# Side-chain chemistry at a minibinder interface with MobC

A helical surface that mixes hydrophobic and charged side chains poses a double problem: a binder must cover the nonpolar atoms without stranding the polar ones away from water. The site studied here, on the relaxasome subunit MobC from Rhodobacterales, presented aliphatic residues and a tryptophan alongside lysine, arginine, glutamate and asparagine.

Target sequence: MGTSCLAPYPHSGKKRNRNEQQSDEMVRTIEQQVAEAQAKLARLKTRAKAQDTRRKIIVGAIVTTEALKDPKIAKWLASTLRKNATREVDQKELAGLLADLDAKAQSAGVGEA

The starting design was a helical minibinder of 72 residues: SDDDPRAIILAVLFDILLAYIQGASEDELKEKFRNAVEIYRENGLEEHYDQLADLAEVAGLTEFYEELIAAS

Backbone model:
């Protein structure tokens, strides 16, 4: 049985296949790295936008709630919103809130009387 | 309208106000005011400093803010 097939020289065939696989990986690392980086950037931008929108909603809710409890914050917020919400649509949407903030801001003076 | 100075202004102001509401330390608030002034200068927003000054008064940091602006 000593000569029934020395040979399937697995070393030479497999060695070549590994070199080809390694060469494909090397080519892929440059061009694929660019494609992967672009995909990562797009996903990060989408996540950052969603996080930014959620953060703005949370901040707005907290600030509005606390401003309606504190005359100093209410006065500041009403002034700041009037200075920065210049579009008519925004002014209409904020009108009720601004009235509530003004009433809260004035309550400090009345409470002392 | 060309760009959104009001979005930058409101983001900065509400970041400070939120920290104040949540009980941030005086040192944390001072650092936020330093960062705000830097952002305002980087974006050419010096004409809007009055809103930031008013917020410093709410936070009890008027003297610090005035020194910050004078040094900047």
């Amino acid at each position: 049985m000593g000569t029934s097939c020395l040979a399937p020289y697995p070393h030479s065939g497999k060695k070549r296949n590994r070199n080809e696989q390694q060469s494909d990986e090397m080519v892929r690392t440059i061009e694929q790295q660019v494609a992967e980086a672009q995909a990562k950037l797009a996903r990060l931008k989408t996540r950052a936008k969603a996080q930014d929108t959620r953060r703005k909603i949370i901040v707005g809710a907290i600030v509005t709630t606390e401003a309606l409890k504190d005359p100093k914050i209410a006065k500041w917020l009403a002034s700041t919103l009037r200075k920065n919400a210049t579009r008519e649509v925004d002014q209409k949407e904020l009108a009720g809130l601004l009235a509530d903030l003004d009433a809260k801001a004035q309550s400090a003076g009345v409470g002392e009387a | 309208s060309d760009d959104d100075p009001r979005a930058i202004i409101l983001a900065v102001l509400f970041d400070i106000l939120l920290a104040y509401i949540q009980g941030a330390s005086e040192d944390e608030l001072k650092e936020k005011f330093r960062n705000a002034v830097e952002i305002y200068r980087e974006n050419g927003l010096e004409e809007h400093y009055d809103q930031l000054a008013d917020l410093a008064e709410v936070a009890g940091l008027t003297e610090f803010y005035e020194e910050l602006i004078a040094a900047s």

All structures and binding effects described here came from computation rather than experiment. Each round made one or more swaps in the binder and was compared with the template, the best design up to that point.

## 1. Phe14 to Tyr

Swapping Phe14 to Tyr gave a far poorer predicted binder. On binder helix 1, the phenylalanine had lain against target Val59, Trp76 and Leu77, whereas the variant could not be placed reliably. Tyrosine adds only a hydroxyl, which probably lacked either room or a hydrogen-bond partner in this nonpolar patch.

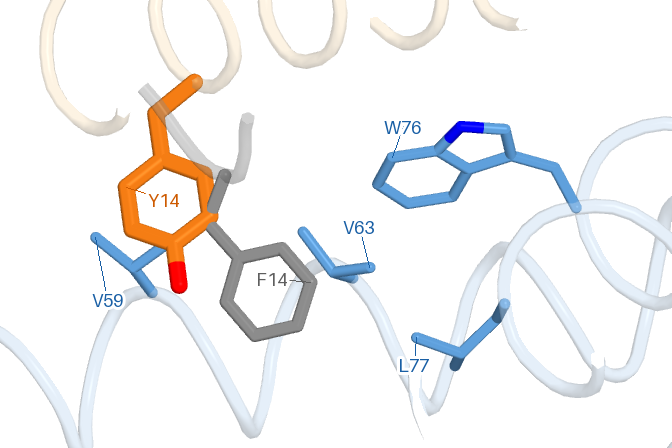
Phe14 to Tyr, with the old side chain in gray, the new one in orange, and target Val59, Val63, Trp76 and Leu77 in blue. Here and below, any dashes link polar atoms that lie close in one sampled model; a bond that most other predictions lack is treated as absent in the text.

## 2. Leu55 to Ala

With Leu55 to Ala, the design scored far above the template and replaced it. The leucine, on helix 3, had rested on target Trp76, which alanine only grazed. Elsewhere, binder Phe14 gained target Gly60 and Val63, and binder Leu18 reached target Val59. In exchange, binder Leu17 lost target Val63 and Ile73, and binder Gln51 lost a backbone hydrogen bond with target Trp76. Removing bulk beside the tryptophan may have let helix 1 settle more favorably.

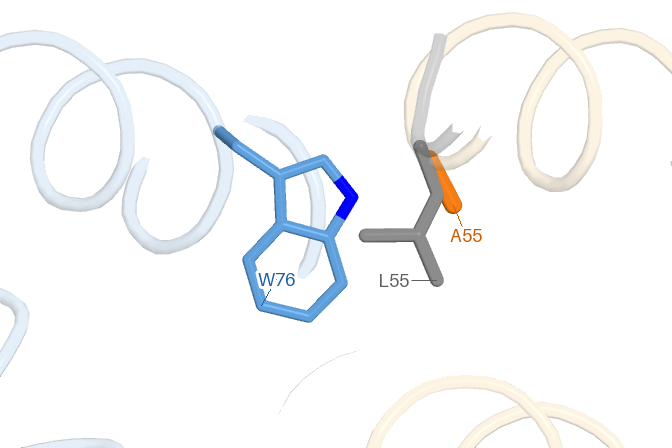
Leu55 to Ala beside target Trp76.

## 3. Leu10 to Glu

Leu10 to Glu was far inferior by the score. The leucine, on helix 1, had leaned on target Asn84, and no dependable binding arrangement emerged with glutamate. Although asparagine is polar, a carboxylate partly buried against it may have lost more in hydration than it could recover.

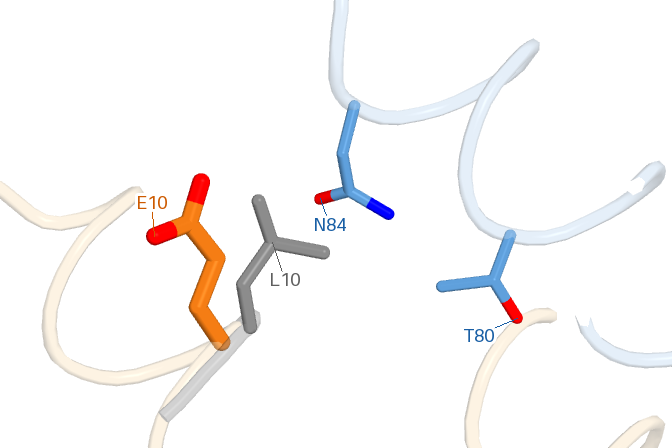
Leu10 to Glu near target Thr80 and Asn84.

## 4. Phe14 to Leu

Changing Phe14 to Leu left the design scoring far below the template. The ring had spanned target Val59, Gly60, Val63, Trp76 and Leu77, but leucine kept only Val63 and Trp76. A new contact between binder Ile9 and target Asn84 did not compensate. Hydrophobicity alone seemed insufficient without the breadth of the ring.

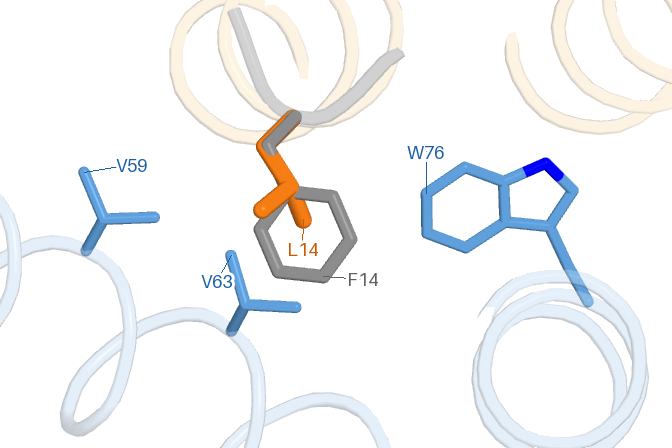
Phe14 to Leu with target Val59, Val63 and Trp76, the old binder superposed on the new pose.

## 5. Arg6 to Asp, Phe14 to Val, Ala55 to Phe

Together, Arg6 to Asp, Phe14 to Val and Ala55 to Phe produced a much poorer predicted binder, with no trustworthy placement. The swaps reversed a charge beside target Asn84, removed the ring from the hydrophobic patch and restored bulk near target Trp76. The latter two resembled changes already found unfavorable, but their shares could not be separated.

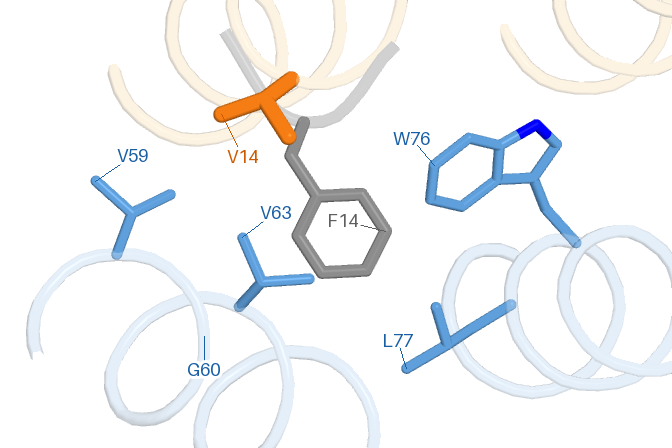
Phe14 to Val among target Val59, Gly60, Val63, Trp76 and Leu77.

## 6. Arg6 to Thr, Leu10 to Ser, Ile21 to Asp

The variant carrying Arg6 to Thr, Leu10 to Ser and Ile21 to Asp scored far below the template. Binder Arg6 and Leu10 had met target Asn84, while Ile21, farther along helix 1, had touched target Val63, Glu66 and Ile73. The variant's position was uncertain. Lost nonpolar surface, or repulsion between aspartate and target Glu66, could have contributed.

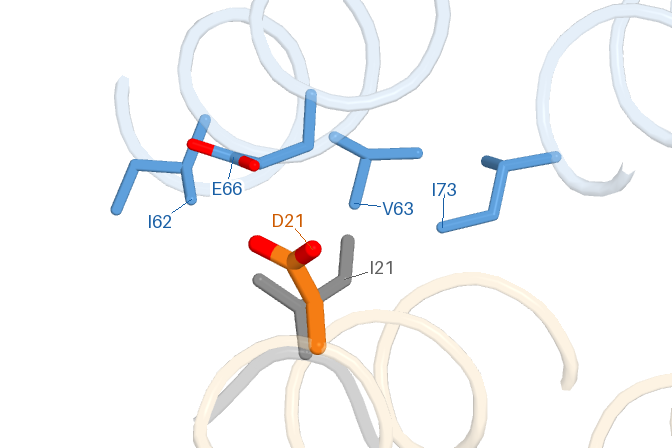
Ile21 to Asp with target Ile62, Val63, Glu66 and Ile73, the variant superposed on the template's pose.

## 7. Arg6 to Lys

Arg6 to Lys scored about level with the template and was not retained. Lysine preserved the positive charge and the packing against target Asn84, adding a hydrogen bond to the backbone of target Lys83. Competition from water may have left that bond with little net value.

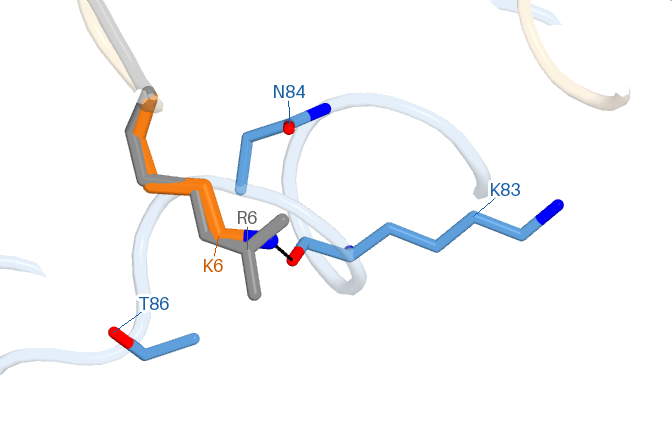
Arg6 to Lys near target Lys83, Asn84 and Thr86.

## 8. Leu17 to Tyr

Swapping Leu17 to Tyr made the design markedly inferior by the score. From helix 1, leucine had touched target Trp76. Tyrosine reached target Val63, Trp76, Leu77 and Thr80, and hydrogen-bonded to Trp76 and Thr80. Binder Ala55 also closed on the tryptophan, but binder Phe14 lost contact with it. The added interactions may therefore have come at the expense of more valuable aromatic packing.

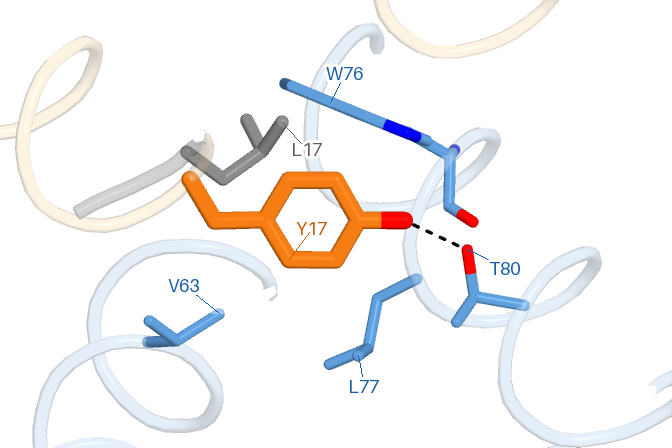
Leu17 to Tyr with target Val63, Trp76, Leu77 and Thr80.

## 9. Arg6 to Asn, Phe14 to Leu, Glu66 to Arg

Combining Arg6 to Asn, Phe14 to Leu and the binder's own Glu66 to Arg gave a far poorer predicted binder. Asparagine stayed against target Asn84 and bonded to its backbone, while position 66, on helix 4, had no lasting target contact in either form. Leucine again held only target Val63 and Trp76. Given round 4, that swap was the likeliest cause.

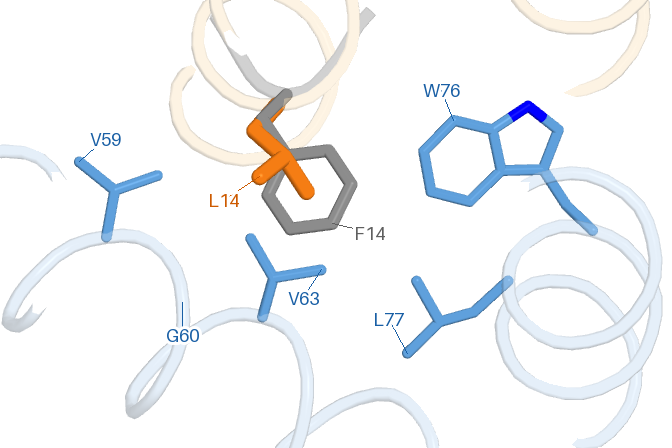
Phe14 to Leu among target Val59, Gly60, Val63, Trp76 and Leu77.

## 10. Leu10 to Phe, Gln51 to Trp, Val58 to Phe

With Leu10 to Phe, Gln51 to Trp and Val58 to Phe, the design scored far below the template and had no convincing bound position. Leucine had adjoined target Asn84. On helix 3, glutamine had touched target Lys83 and hydrogen-bonded to Asn84, and valine had fitted against target Lys72 and Trp76. The large rings may have crowded the interface, though none was tested alone.

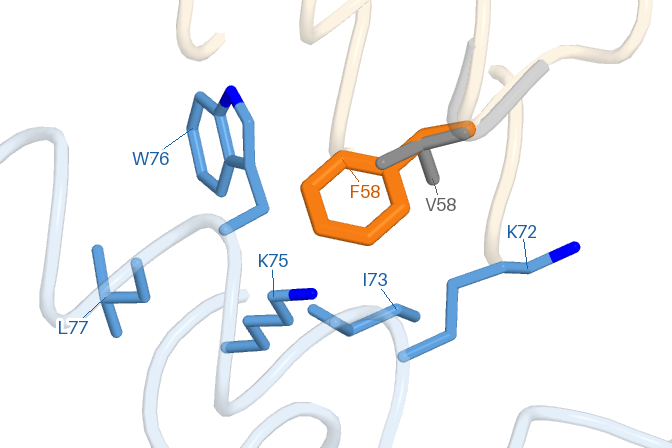
Val58 to Phe near target Lys72, Ile73 and Trp76, the variant superposed on the template's pose.

## 11. Asp50 to Tyr

Asp50 to Tyr yielded a much poorer predicted binder. The aspartate, on helix 3, had formed a salt bridge with target Lys83, and the variant could not be docked with confidence. A neutral ring cannot supply that charge pairing, so the lost charge, the added bulk or both were plausible causes.

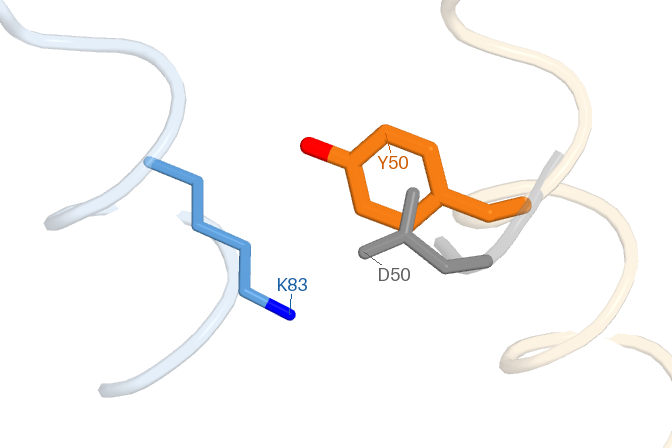
Asp50 to Tyr beside target Lys83.

## 12. Phe14 to Met

Phe14 to Met proved far inferior by the score. Methionine retained target Val63 and Leu77 but gave up Val59, Gly60 and Trp76. Binder Ile9 gained target Asn84 and binder Leu17 regained target Ile73, without making up the loss. Like leucine, this flexible chain apparently could not stand in for a flat ring.

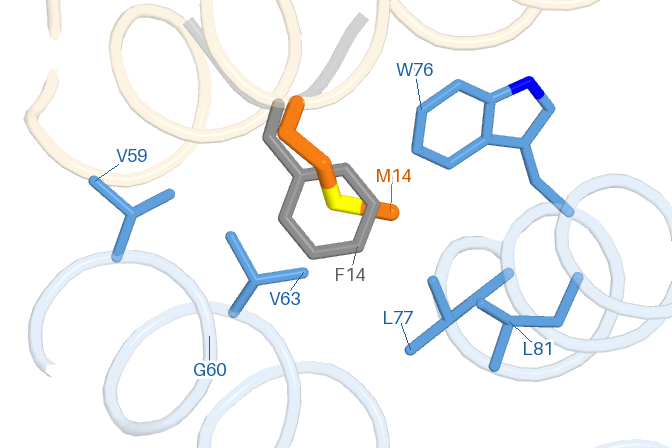
Phe14 to Met among target Val59, Gly60, Val63, Trp76, Leu77 and Leu81.

## 13. Ile9 to Val, Leu10 to Glu, Ile21 to Thr

The combination of Ile9 to Val, Leu10 to Glu and Ile21 to Thr scored far below the template, leaving the complex poorly defined. Binder Ile9 had only brushed target Asn84, whereas threonine introduced a hydroxyl at a position that had faced target Val63 and Ile73. The glutamate, already damaging alone in round 3, could have accounted for the result.

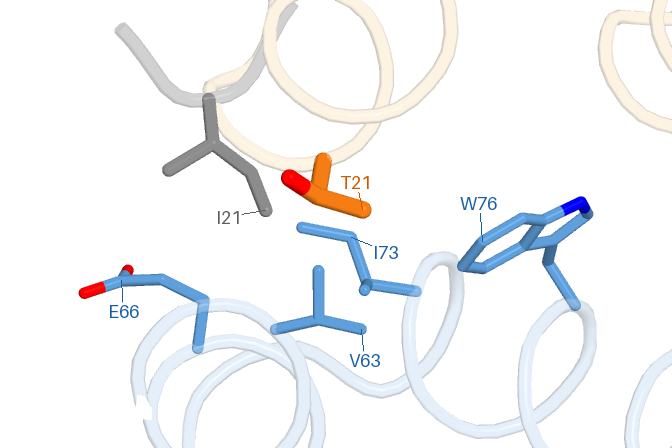
Ile21 to Thr with target Val63, Glu66, Ile73 and Trp76.

## 14. Ile21 to Tyr

Changing Ile21 to Tyr resulted in a far poorer predicted binder. Isoleucine had nestled against target Val63, Glu66 and Ile73, but no reliable arrangement was found with tyrosine. A space suited to a compact, branched side chain may have been unable to accept a long, rigid phenol.

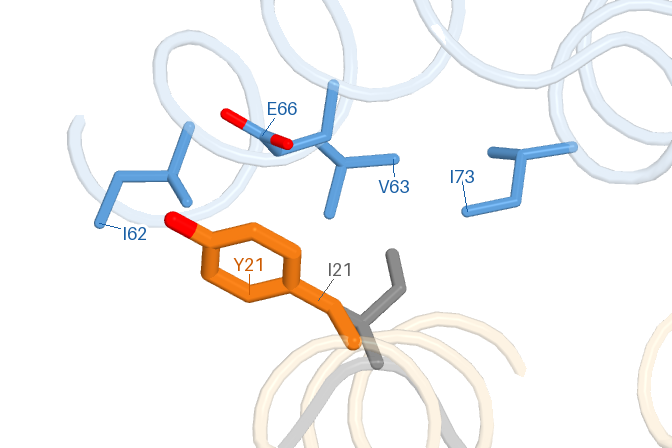
Ile21 to Tyr near target Ile62, Val63, Glu66 and Ile73.

## 15. Arg6 to Lys, Leu17 to Met, Lys32 to Val

Together, Arg6 to Lys, Leu17 to Met and Lys32 to Val gave a better predicted binder, which became the template. The new lysine kept target Asn84, and methionine touched target Val63 as well as Trp76. Position 32, on helix 2, remained without a persistent target contact. A salt bridge also appeared between binder Asp15 and target Arg55. Because Arg6 to Lys alone had been neutral, methionine's flexible reach was a plausible contributor, but its effect was not isolated.

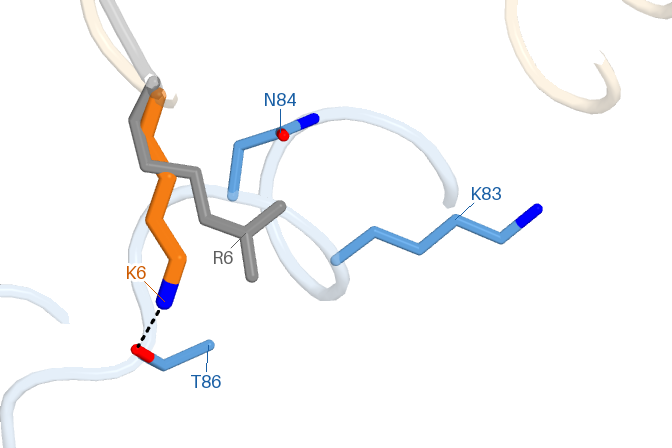
Arg6 to Lys with target Lys83, Asn84 and Thr86.

## 16. Leu10 to Glu, Phe14 to His, Asp15 to Glu

Leu10 to Glu, Phe14 to His and Asp15 to Glu were jointly far inferior by the score, and the variant had no secure placement. Besides repeating the unfavorable charge near target Asn84, they offered the hydrophobic patch a smaller, polar ring and lengthened the acid that had paired with target Arg55. Neither of those additional swaps could be judged separately.

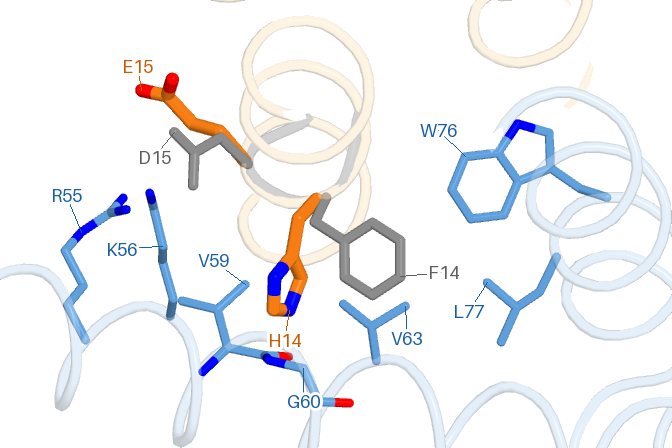
Phe14 to His and Asp15 to Glu near target Arg55, Val59, Val63 and Trp76, the variant superposed on the template's pose.

## 17. Ala11 to Asp

Ala11 to Asp scored much the same as the template and was not kept. Alanine, on helix 1, had made no consistent target contact, whereas aspartate formed a salt bridge with target Arg55 and touched target Lys56. The cost of partly dehydrating the charges may have offset their attraction.

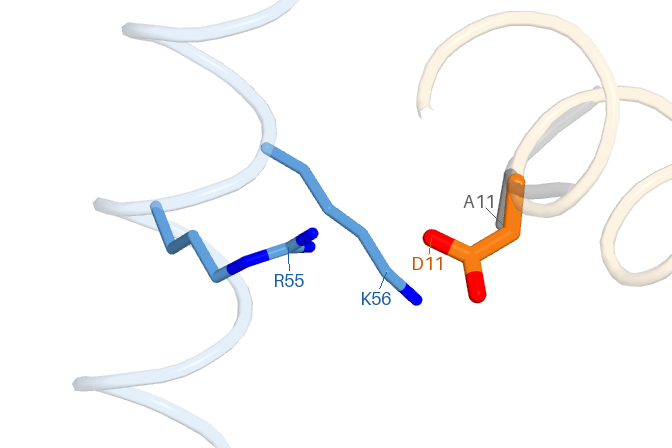
Ala11 to Asp beside target Arg55 and Lys56.

## 18. Asp4 to Glu, Glu31 to Gln, Glu38 to Arg

With Asp4 to Glu, Glu31 to Gln and Glu38 to Arg, the design was about equal by the score, so the template stood. Position 4, in a loop, and positions 31 and 38, on helix 2, did not steadily engage the target before or after. Binder Asp3 gained a salt bridge with target Arg87, without evident benefit.

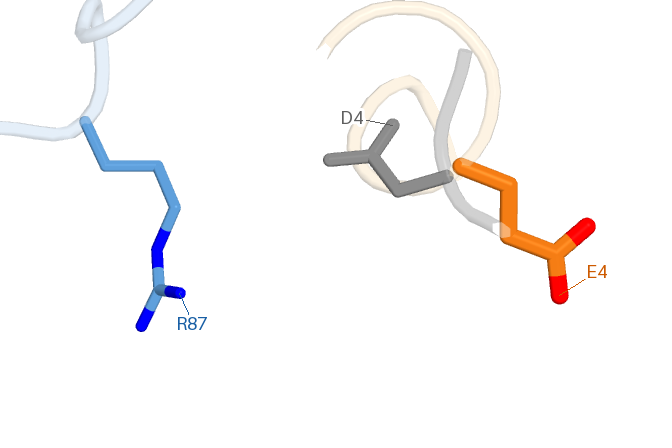
Asp4 to Glu, shown with target Arg87.

## The resulting design and the preferences of the site

The best design came from round 15 and carried Arg6 to Lys, Leu17 to Met, Lys32 to Val and Leu55 to Ala. It was a far better predicted binder than the start, with a confidently modelled interface.

Final sequence: SDDDPKAIILAVLFDIMLAYIQGASEDELKEVFRNAVEIYRENGLEEHYDQLADAAEVAGLTEFYEELIAAS

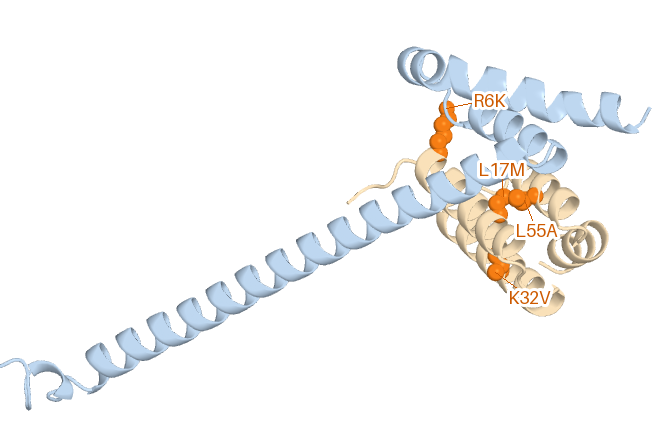
The whole final complex, with the target in pale blue, the binder in pale orange and the side chains that differ from the start as orange spheres.

The predictions favored a closely fitted nonpolar face on binder helix 1, covering target Val59, Val63, Ile73, Trp76 and Leu77. Phenylalanine outperformed every alternative tried at binder position 14, as did leucine at 10 and isoleucine at 21. Position 17 accommodated leucine or methionine, while binder Leu13, Leu18 and Tyr20 completed the face but were never varied. On helix 3, the preference was for a small residue at 55, beside target Trp76, and for aspartate at 50, opposite target Lys83. Binder Gln51 and Val58 added contacts, as did the salt bridges of binder Asp15 and Asp54, although none was tested singly. Position 6 accepted arginine or lysine.

The predictions disfavored glutamate at binder position 10, a nonaromatic residue at 14, and tyrosine at 14, 17, 21 or 50. Extra peripheral hydrogen bonds and salt bridges brought little by themselves, suggesting that fit around the target's tryptophan and its aliphatic neighbors mattered more.